# Reshaping a minibinder against a SnoaL-like protein

The starting design is an 82-residue minibinder that rests its third and fourth helices against a SnoaL-like domain-containing protein from Actinomycetes. All structures and outcomes here are computed, with nothing measured at the bench.

Target: MSIDDISDFAALDPFFRIIREGLAGLVDGEHFFDLLAEDVVFEYVISVPGYPSRVQGRRAVADLYRGYGAGMVLHSADGLAVHRDPETSVVVLEYAVHGRTVHTGRAYDNHFVSVITVKDRRVTRWRDYLDPVAVFRAIGWPTEDR

Starting design: SEERERKAKELKKQILELLDRLERGEDVEKVKEELKEKVRQLKRVYGEDVAKGYDEVREELHKRGDLKSAITFFNIFMSVDD

Co-folded model of the target and the binder:
């Protein structure tokens, strides 16, 4: 990333690694944010109340991710499945991330479907589907009693 | 101490009121900044017990059934330095 120190995002390393694996051969760049087009669009299609529905630009995505590690640290990611549409520039990734909240020590285990458009060796569009119940559990909200 | 305990109780009340104001859409940017400052103070007051301070506010929001404010509080709590 040409404008920020990637070490500021270390809490997201497992996520960055699994995404780079899932997009292997399709994108260029040394760091996660380098894989994104400058004008990339991120959309949170299924998310939590209050999350932005749309984030415009590589810099805005980096700003959104900055500070993640103050409250949450990912320790692993797994379950990668890669689905490529040979007739479009679209790649669908299925994957899970696993982490823990910093202050309260709660487990965070989420599953994603990311619908990613790649043009000219860069990600131009990213549509996320995540499990909001995983977020509710991580913040300590009782979700099920059993 | 008793003074520290009194400050913690007051901070939690203030945080809950600021969250209510945010939910009502009142003076959003100013209220957000006040909320960040109160959360910073809460973290300092609780120190090593900061998880307890977080959970006390979250538990009250749960009693009120206020999931949206609980998410907002978590995000603010995550984002501020102590």
């Amino acid at each position: 990333m040409s404008i920020d120190d990637i070490s500021d995002f270390a809490a997201l390393d497992p996520f960055f690694r699994i995404i780079r694996e899932g997009l292997a051969g399709l994108v260029d760049g040394e760091h996660f944010f380098d894989l994104l087009a400058e004008d990339v669009v991120f959309e949170y299609v299924i998310s939590v109340p209050g999350y932005p529905s749309r984030v415009q630009g590589r810099r805005a995505v980096a700003d959104l991710y900055r500070g993640y590690g103050a409250g949450m640290v990912l320790h692993s990611a797994d379950g990668l499945a890669v689905h490529r549409d040979p007739e479009t520039s679209v790649v669908v990734l299925e994957y899970a991330v696993h982490g823990r909240t910093v202050h309260t020590g709660r487990a965070y285990d989420n599953h994603f479907v990311s619908v990613i458009t790649v043009k000219d060796r860069r990600v131009t569009r990213w549509r996320d589907y995540l499990d909001p119940v995983a977020v509710f559990r991580a913040i300590g909200w009782p979700t099920e009693d059993r | 101490s008793e003074e520290r305990e009194r400050k913690a109780k007051e901070l939690k009340k203030q945080i809950l009121e600021l969250l209510d104001r945010l939910e009502r859409g009142e003076d959003v940017e100013k209220v957000k900044e006040e909320l960040k400052e109160k959360v910073r103070q809460l973290k300092r007051v609780y120190g090593e017990d900061v998880a307890k301070g977080y959970d006390e506010v979250r538990e009250e929001l749960h009693k009120r059934g206020d999931l949206k404010s609980a998410i907002t509080f978590f995000n603010i709590f995550m984002s501020v330095d102590d």

On binder helix 3, Tyr54 lies against target Thr104 and Ile139, while Asp55 forms a salt bridge with target Arg106. On helix 4, Leu67, Ala70, Ile71 and Phe74 cover a largely nonpolar target patch that includes Pro49, Phe136, Ile139 and Trp141. Each variant alters the binder that ranks best so far, the current lead.

## Phe74Glu/Phe77Leu

Problem: What happens when helix 4 trades two rings for glutamate and leucine?

Solution: The variant ranks far lower and cannot be placed reliably. Phe74 normally covers target Thr101 and Ile139, and Phe77 meets target His103. Burying a charge may be costly, but neither replacement is tested alone.

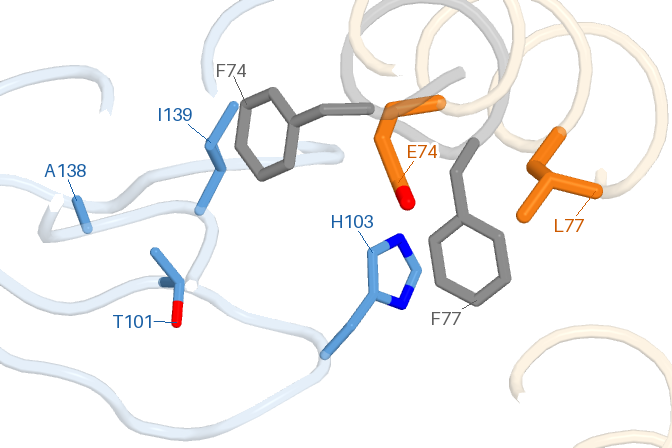
Phe74Glu/Phe77Leu near target Thr101, His103 and Ile139, with old side chains gray, new ones orange and target residues blue. Throughout, dashed lines are the polar contacts of just the one model drawn; the text follows the consensus of the predictions, so the two can differ.

## Val39Ala/Met78Glu

Problem: How do a smaller residue in helix 2 and an acid in helix 4 fare?

Solution: A large predicted gain makes this the current lead. Glu78 keeps methionine's contact with target Gly71 and adds hydrogen bonds to target His103 and Thr104. Binder Lys43 now reaches that histidine too. Position 39 has no stable target contact either way, though alanine could contribute by changing how the helices settle.

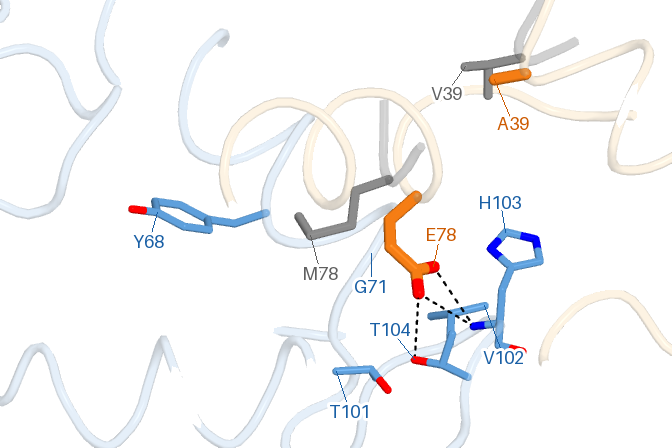
Val39Ala/Met78Glu with target Gly71, His103 and Thr104.

## Asp66Ala/Ala70Val

Problem: What follows from trimming a loop residue and enlarging binder Ala70?

Solution: The pair ranks lower. Position 66 still only grazes target Trp141. Val70 adds target Ile139 to its Trp141 contact, but binder Lys43 and Phe77 lose target His103, suggesting that added bulk shifts the binder.

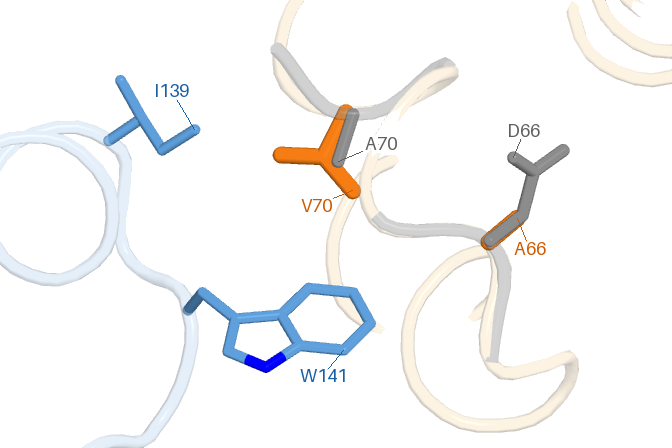
Asp66Ala/Ala70Val beside target Ile139 and Trp141.

## Lys43Arg/Leu61Glu

Problem: Does it matter if helix 2 takes arginine and helix 3 glutamate?

Solution: The predicted loss is large. Arg43 keeps lysine's hydrogen bond to target His103, and position 61 still skims target Trp141. Binder Phe77 loses target His103, but the contacts otherwise explain little.

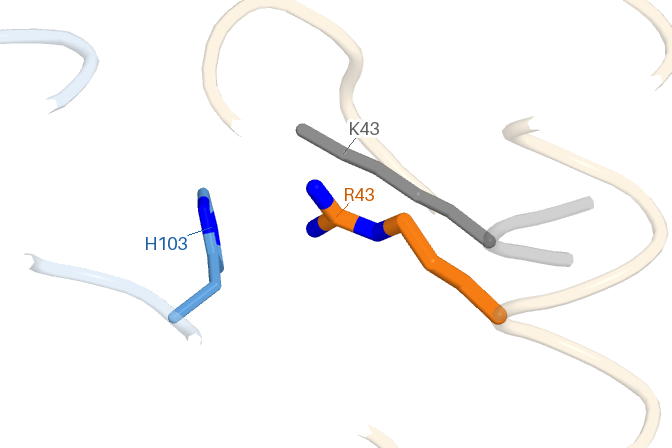
Lys43Arg beside target His103.

## His62Leu/Glu78Arg

Problem: How does leucine at 62 combine with a charge reversal at 78?

Solution: This variant comes out far behind in the prediction, with no dependable pose. It replaces both the histidine lying on target Trp141 and Pro142 and the glutamate bonded to target His103 and Thr104. Either change could be responsible.

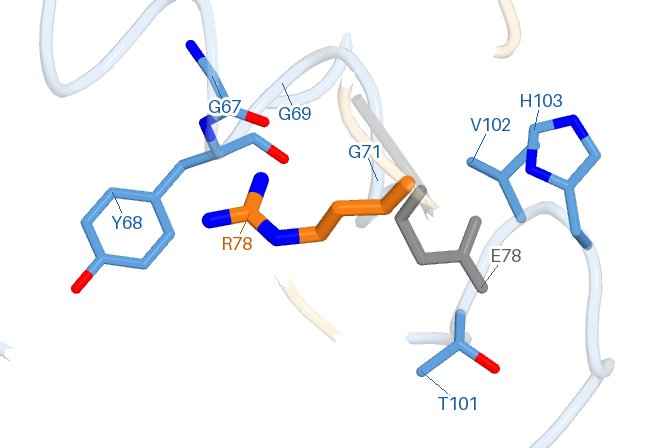
Glu78Arg, overlaid on the earlier design's pose, near target Gly71, Thr101 and His103.

## Leu67Ile/Ala70Trp

Problem: What do isoleucine and tryptophan do at the start of helix 4?

Solution: Together they rank far lower. Ile67 retains target Phe136 and Trp141, while Trp70 adds a hydrogen bond to the backbone of target Ile139. However, binder Tyr54 loses its own bond there, and Lys43 leaves target His103. The large ring probably displaces existing interactions.

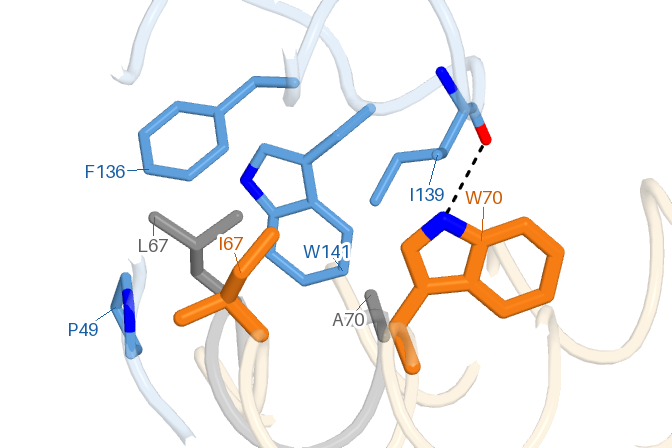
Leu67Ile/Ala70Trp among target Pro49, Phe136, Ile139 and Trp141.

## His62Arg/Ile71Tyr

Problem: How does the interface respond to larger side chains at 62 and 71?

Solution: The result is a large predicted loss. Arg62 preserves histidine's contacts, but position 71 moves from target Pro49 and Phe136 to Tyr51 and Val135, and binder Phe77 loses target His103. Tyrosine may fit poorly in the space isoleucine fills.

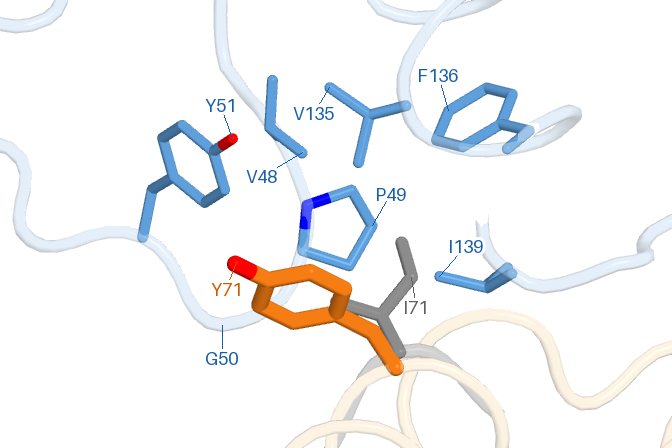
Ile71Tyr among target Pro49, Tyr51, Val135 and Phe136.

## Lys43Asn/Val80Leu

Problem: What if Lys43 shortens while a residue in the binder's tail grows?

Solution: The ranking is essentially unchanged, and the current lead stays. Asn43 gives up the hydrogen bond to target His103, which position 80 still only brushes. That bond appears dispensable, although new contacts, from binder Leu67 to target Pro49 and binder Phe77 to target Thr104, may compensate.

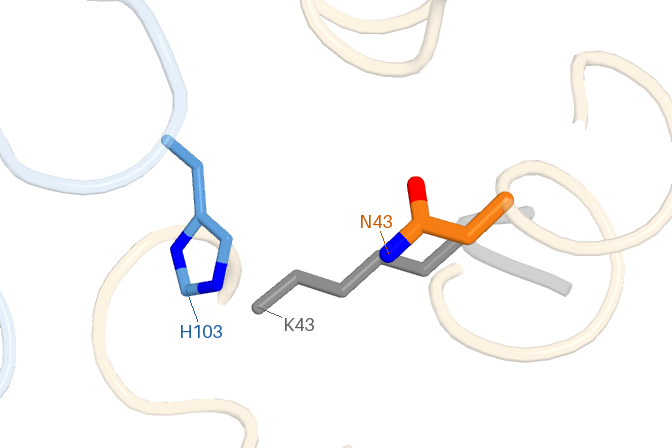
Lys43Asn near target His103.

## Lys68Phe/Glu78Gln

Problem: What comes of removing two charges from helix 4?

Solution: The design ranks far lower. Phe68 touches target Pro49 as lysine does. Gln78 stays against target Gly71 and His103 but lacks glutamate's hydrogen bonds. A long polar side chain without partners may be unfavorable here, though Phe68 could also be the cause.

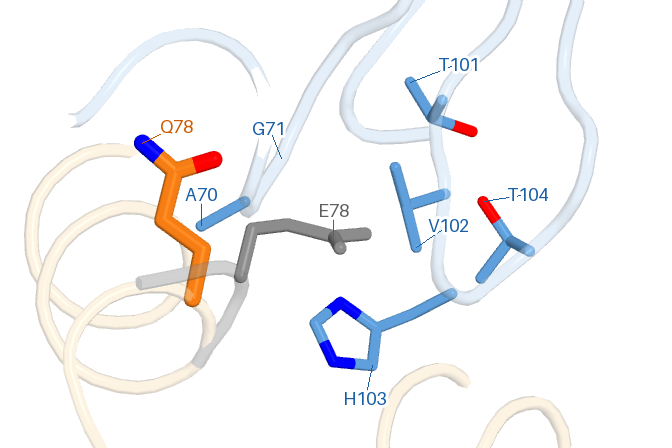
Glu78Gln beside target Gly71, His103 and Thr104.

## Ile71Val/Glu78Leu

Problem: How do valine at 71 and leucine at 78 compare with the current lead?

Solution: They come out behind in the prediction. Val71 loses target Phe136 and lies along target Pro49, Gly50 and Tyr51. Leu78 keeps glutamate's packing partners, but its side chain cannot form hydrogen bonds. Both changes plausibly contribute.

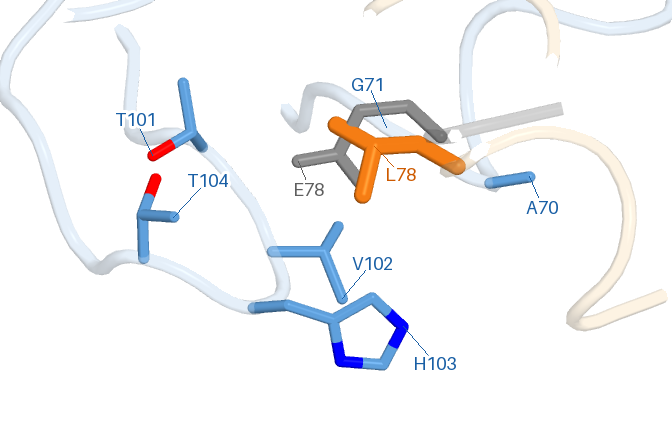
Glu78Leu beside target Gly71, His103 and Thr104.

## Tyr46Met

Problem: Does exchanging a helix 2 ring for a flexible chain matter?

Solution: It brings a predicted loss. Neither residue touches the target consistently, so the contacts offer no explanation. Tyrosine may help support the binder's own fold.

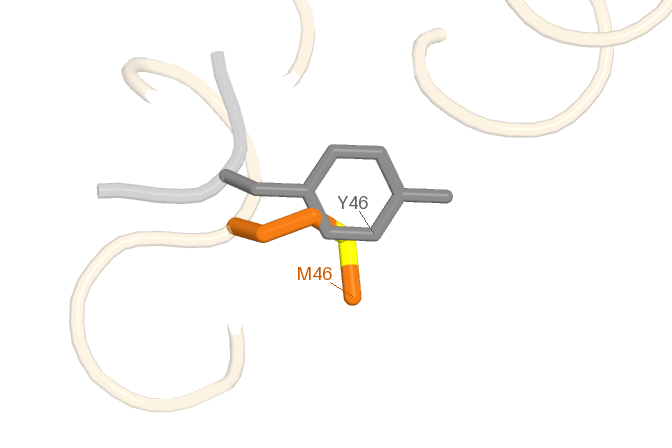
Tyr46Met, with no target residue close enough to draw.

## Arg58Trp/Lys68Phe

Problem: What happens when two basic residues become aromatic?

Solution: The variant falls far behind in the prediction, and its placement is uncertain. In the current lead, Arg58 hydrogen-bonds to the backbone of target Gly140, despite the like charge of target Arg106 nearby. Rigid tryptophan may not reproduce that bond, but the effect of Phe68, replacing a lysine on target Pro49, is not separated.

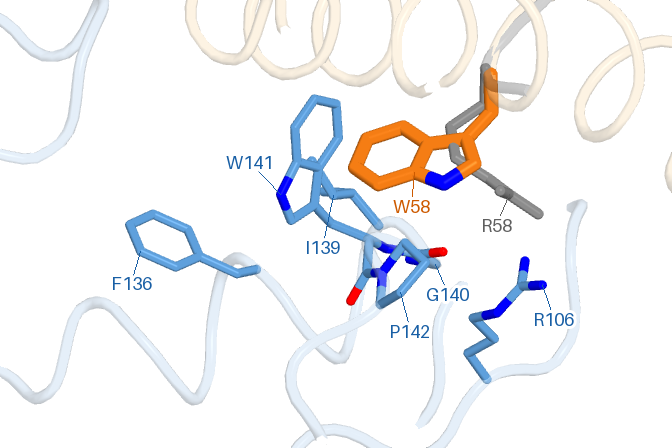
Arg58Trp, overlaid on the earlier design's pose, near target Arg106, Gly140 and Trp141.

## Lys43Glu/Asp55Ala

Problem: What is the effect of reversing one charge and removing another?

Solution: A large predicted loss follows, with no convincing pose. Alanine cannot make Asp55's salt bridge to target Arg106. Since the Asn43 variant tolerates losing the bond to target His103, the missing bridge is a likely cause, although an acid at 43 may do its own harm.

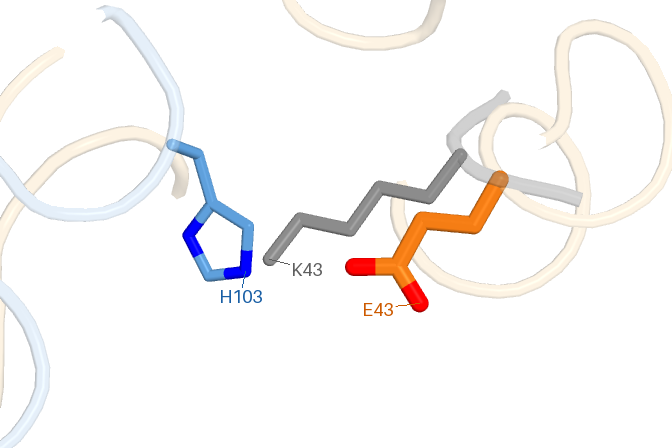
Lys43Glu, overlaid on the earlier design's pose, near target His103.

## Leu67Trp

Problem: How does a large aromatic residue fare at 67?

Solution: It ranks lower. Trp67 keeps leucine's contacts with target Phe136 and Trp141 and adds Pro49, while binder Glu78 loses its bond to target Thr104. Bulk at one end of helix 4 may disturb the other.

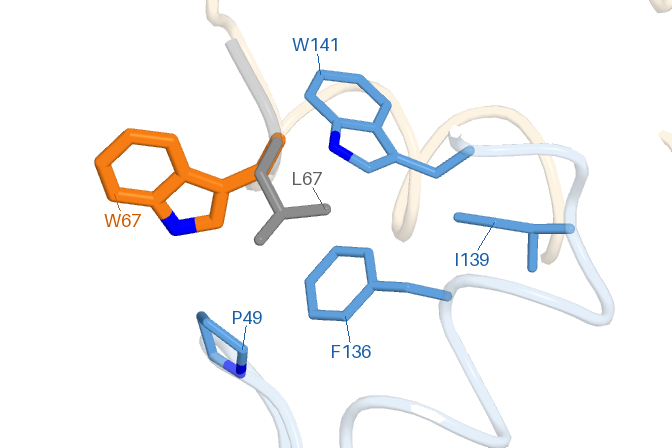
Leu67Trp among target Pro49, Phe136 and Trp141.

## Tyr54Trp/Glu78Ser

Problem: What results from a bigger ring at 54 and a smaller residue at 78?

Solution: The pair ranks higher and becomes the current lead. Trp54 keeps tyrosine's contacts with target Thr104 and Ile139. Ser78 gives up glutamate's hydrogen bonds and hardly reaches the target, yet binder Arg58, Leu67 and Ile71 gain target Trp141, Pro49 and Tyr51, respectively. A short side chain may let the binder settle closer elsewhere.

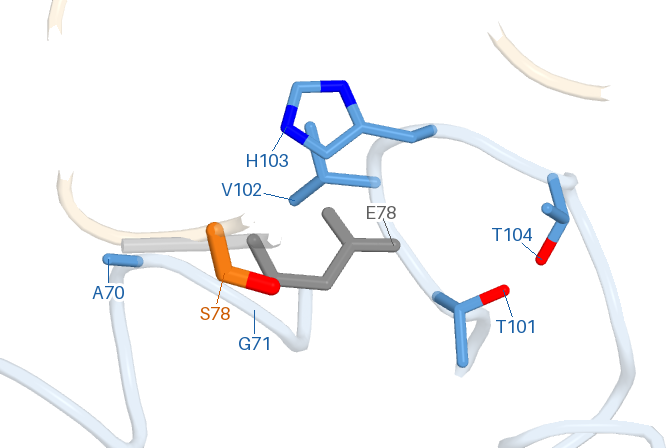
Glu78Ser near target Ala70, Gly71 and His103.

## Trp54Tyr

Problem: What if tyrosine returns while Ser78 stays?

Solution: This comes out ahead in the prediction and is carried forward. Both rings touch target Thr104 and bond to the backbone of target Ile139. Binder Lys68 gains target Gly50 and Arg58 loses target Trp141, which does not clearly explain the preference. The reversal does point to Ser78 as the source of the previous gain.

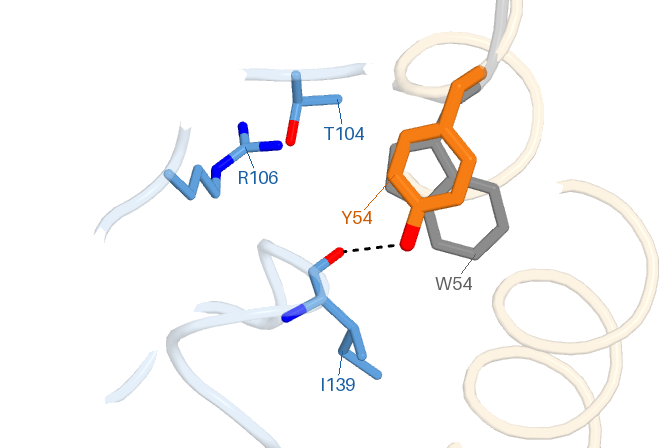
Trp54Tyr beside target Thr104, Arg106 and Ile139.

## Ile71Arg

Problem: How does a long, charged side chain behave at 71?

Solution: It ranks far lower. Arg71 keeps target Phe136 but loses Pro49 and Tyr51. Binder Lys68 also leaves that target loop, and binder Phe74 loses target Met72. The charge probably suits this nonpolar patch poorly.

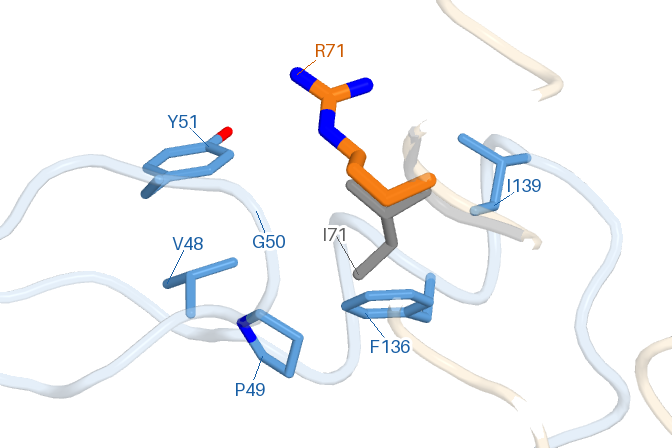
Ile71Arg among target Pro49, Tyr51 and Phe136.

## Phe77Gln

Problem: What changes when an amide replaces the ring at 77?

Solution: The prediction shows a large loss. Ring packing on target His103 gives way to a hydrogen bond from the binder's backbone. Binder Lys43 loses its bond to that histidine, and Tyr54 loses both its contact with target Thr104 and its bond to target Ile139. Phenylalanine seems to hold this region in register.

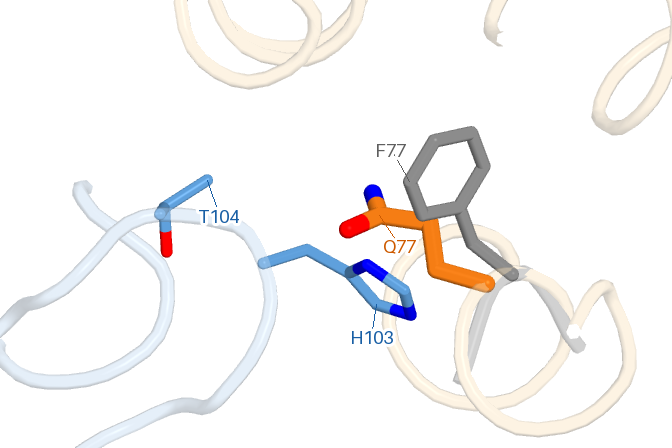
Phe77Gln beside target His103 and Thr104.

## What this target wants from a binder

The best design overall is Val39Ala/Met78Ser, which ranks far higher than the start and has a confidently predicted interface.

Final design: SEERERKAKELKKQILELLDRLERGEDVEKVKEELKEKARQLKRVYGEDVAKGYDEVREELHKRGDLKSAITFFNIFSSVDD

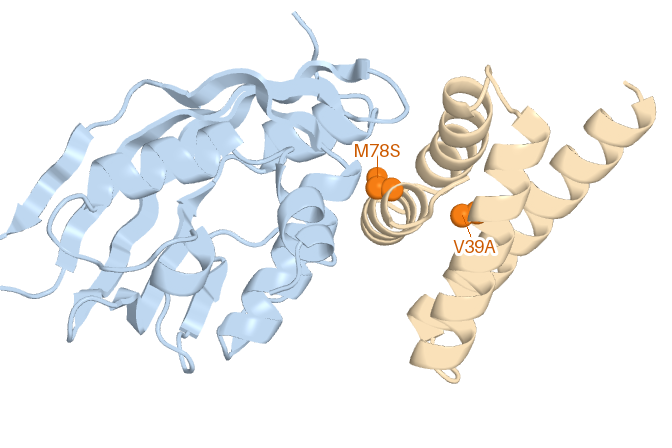
The final complex, with the target pale blue, the binder pale orange and side chains that differ from the start as orange spheres.

The predictions favor a closely fitted nonpolar face on binder helix 4. Leu67 and Ile71 supply medium-sized aliphatic chains for target Pro49 and Phe136, and binder Ala70 stays small beside target Trp141. Phe74 and Phe77 lay their rings on target Ile139 and His103, respectively. Single replacements support the choices at 67, 71 and 77, while the others rest on paired changes.

On helix 3, the favored pattern is Tyr54 and Arg58 bonding to the target backbone at Ile139 and Gly140, Asp55 pairing with target Arg106, and His62 resting on target Trp141 and Pro142. Of these, only position 54 is tested alone. At binder position 78, small serine ranks above even hydrogen-bonded glutamate. Away from the interface, binder Tyr46 is preferred to methionine, while the contribution of Ala39 remains unresolved.

The predictions disfavor charge or extra bulk within the nonpolar face, and removal of its aromatic rings. A new contact is best judged by what the rest of the interface gives up to make room for it.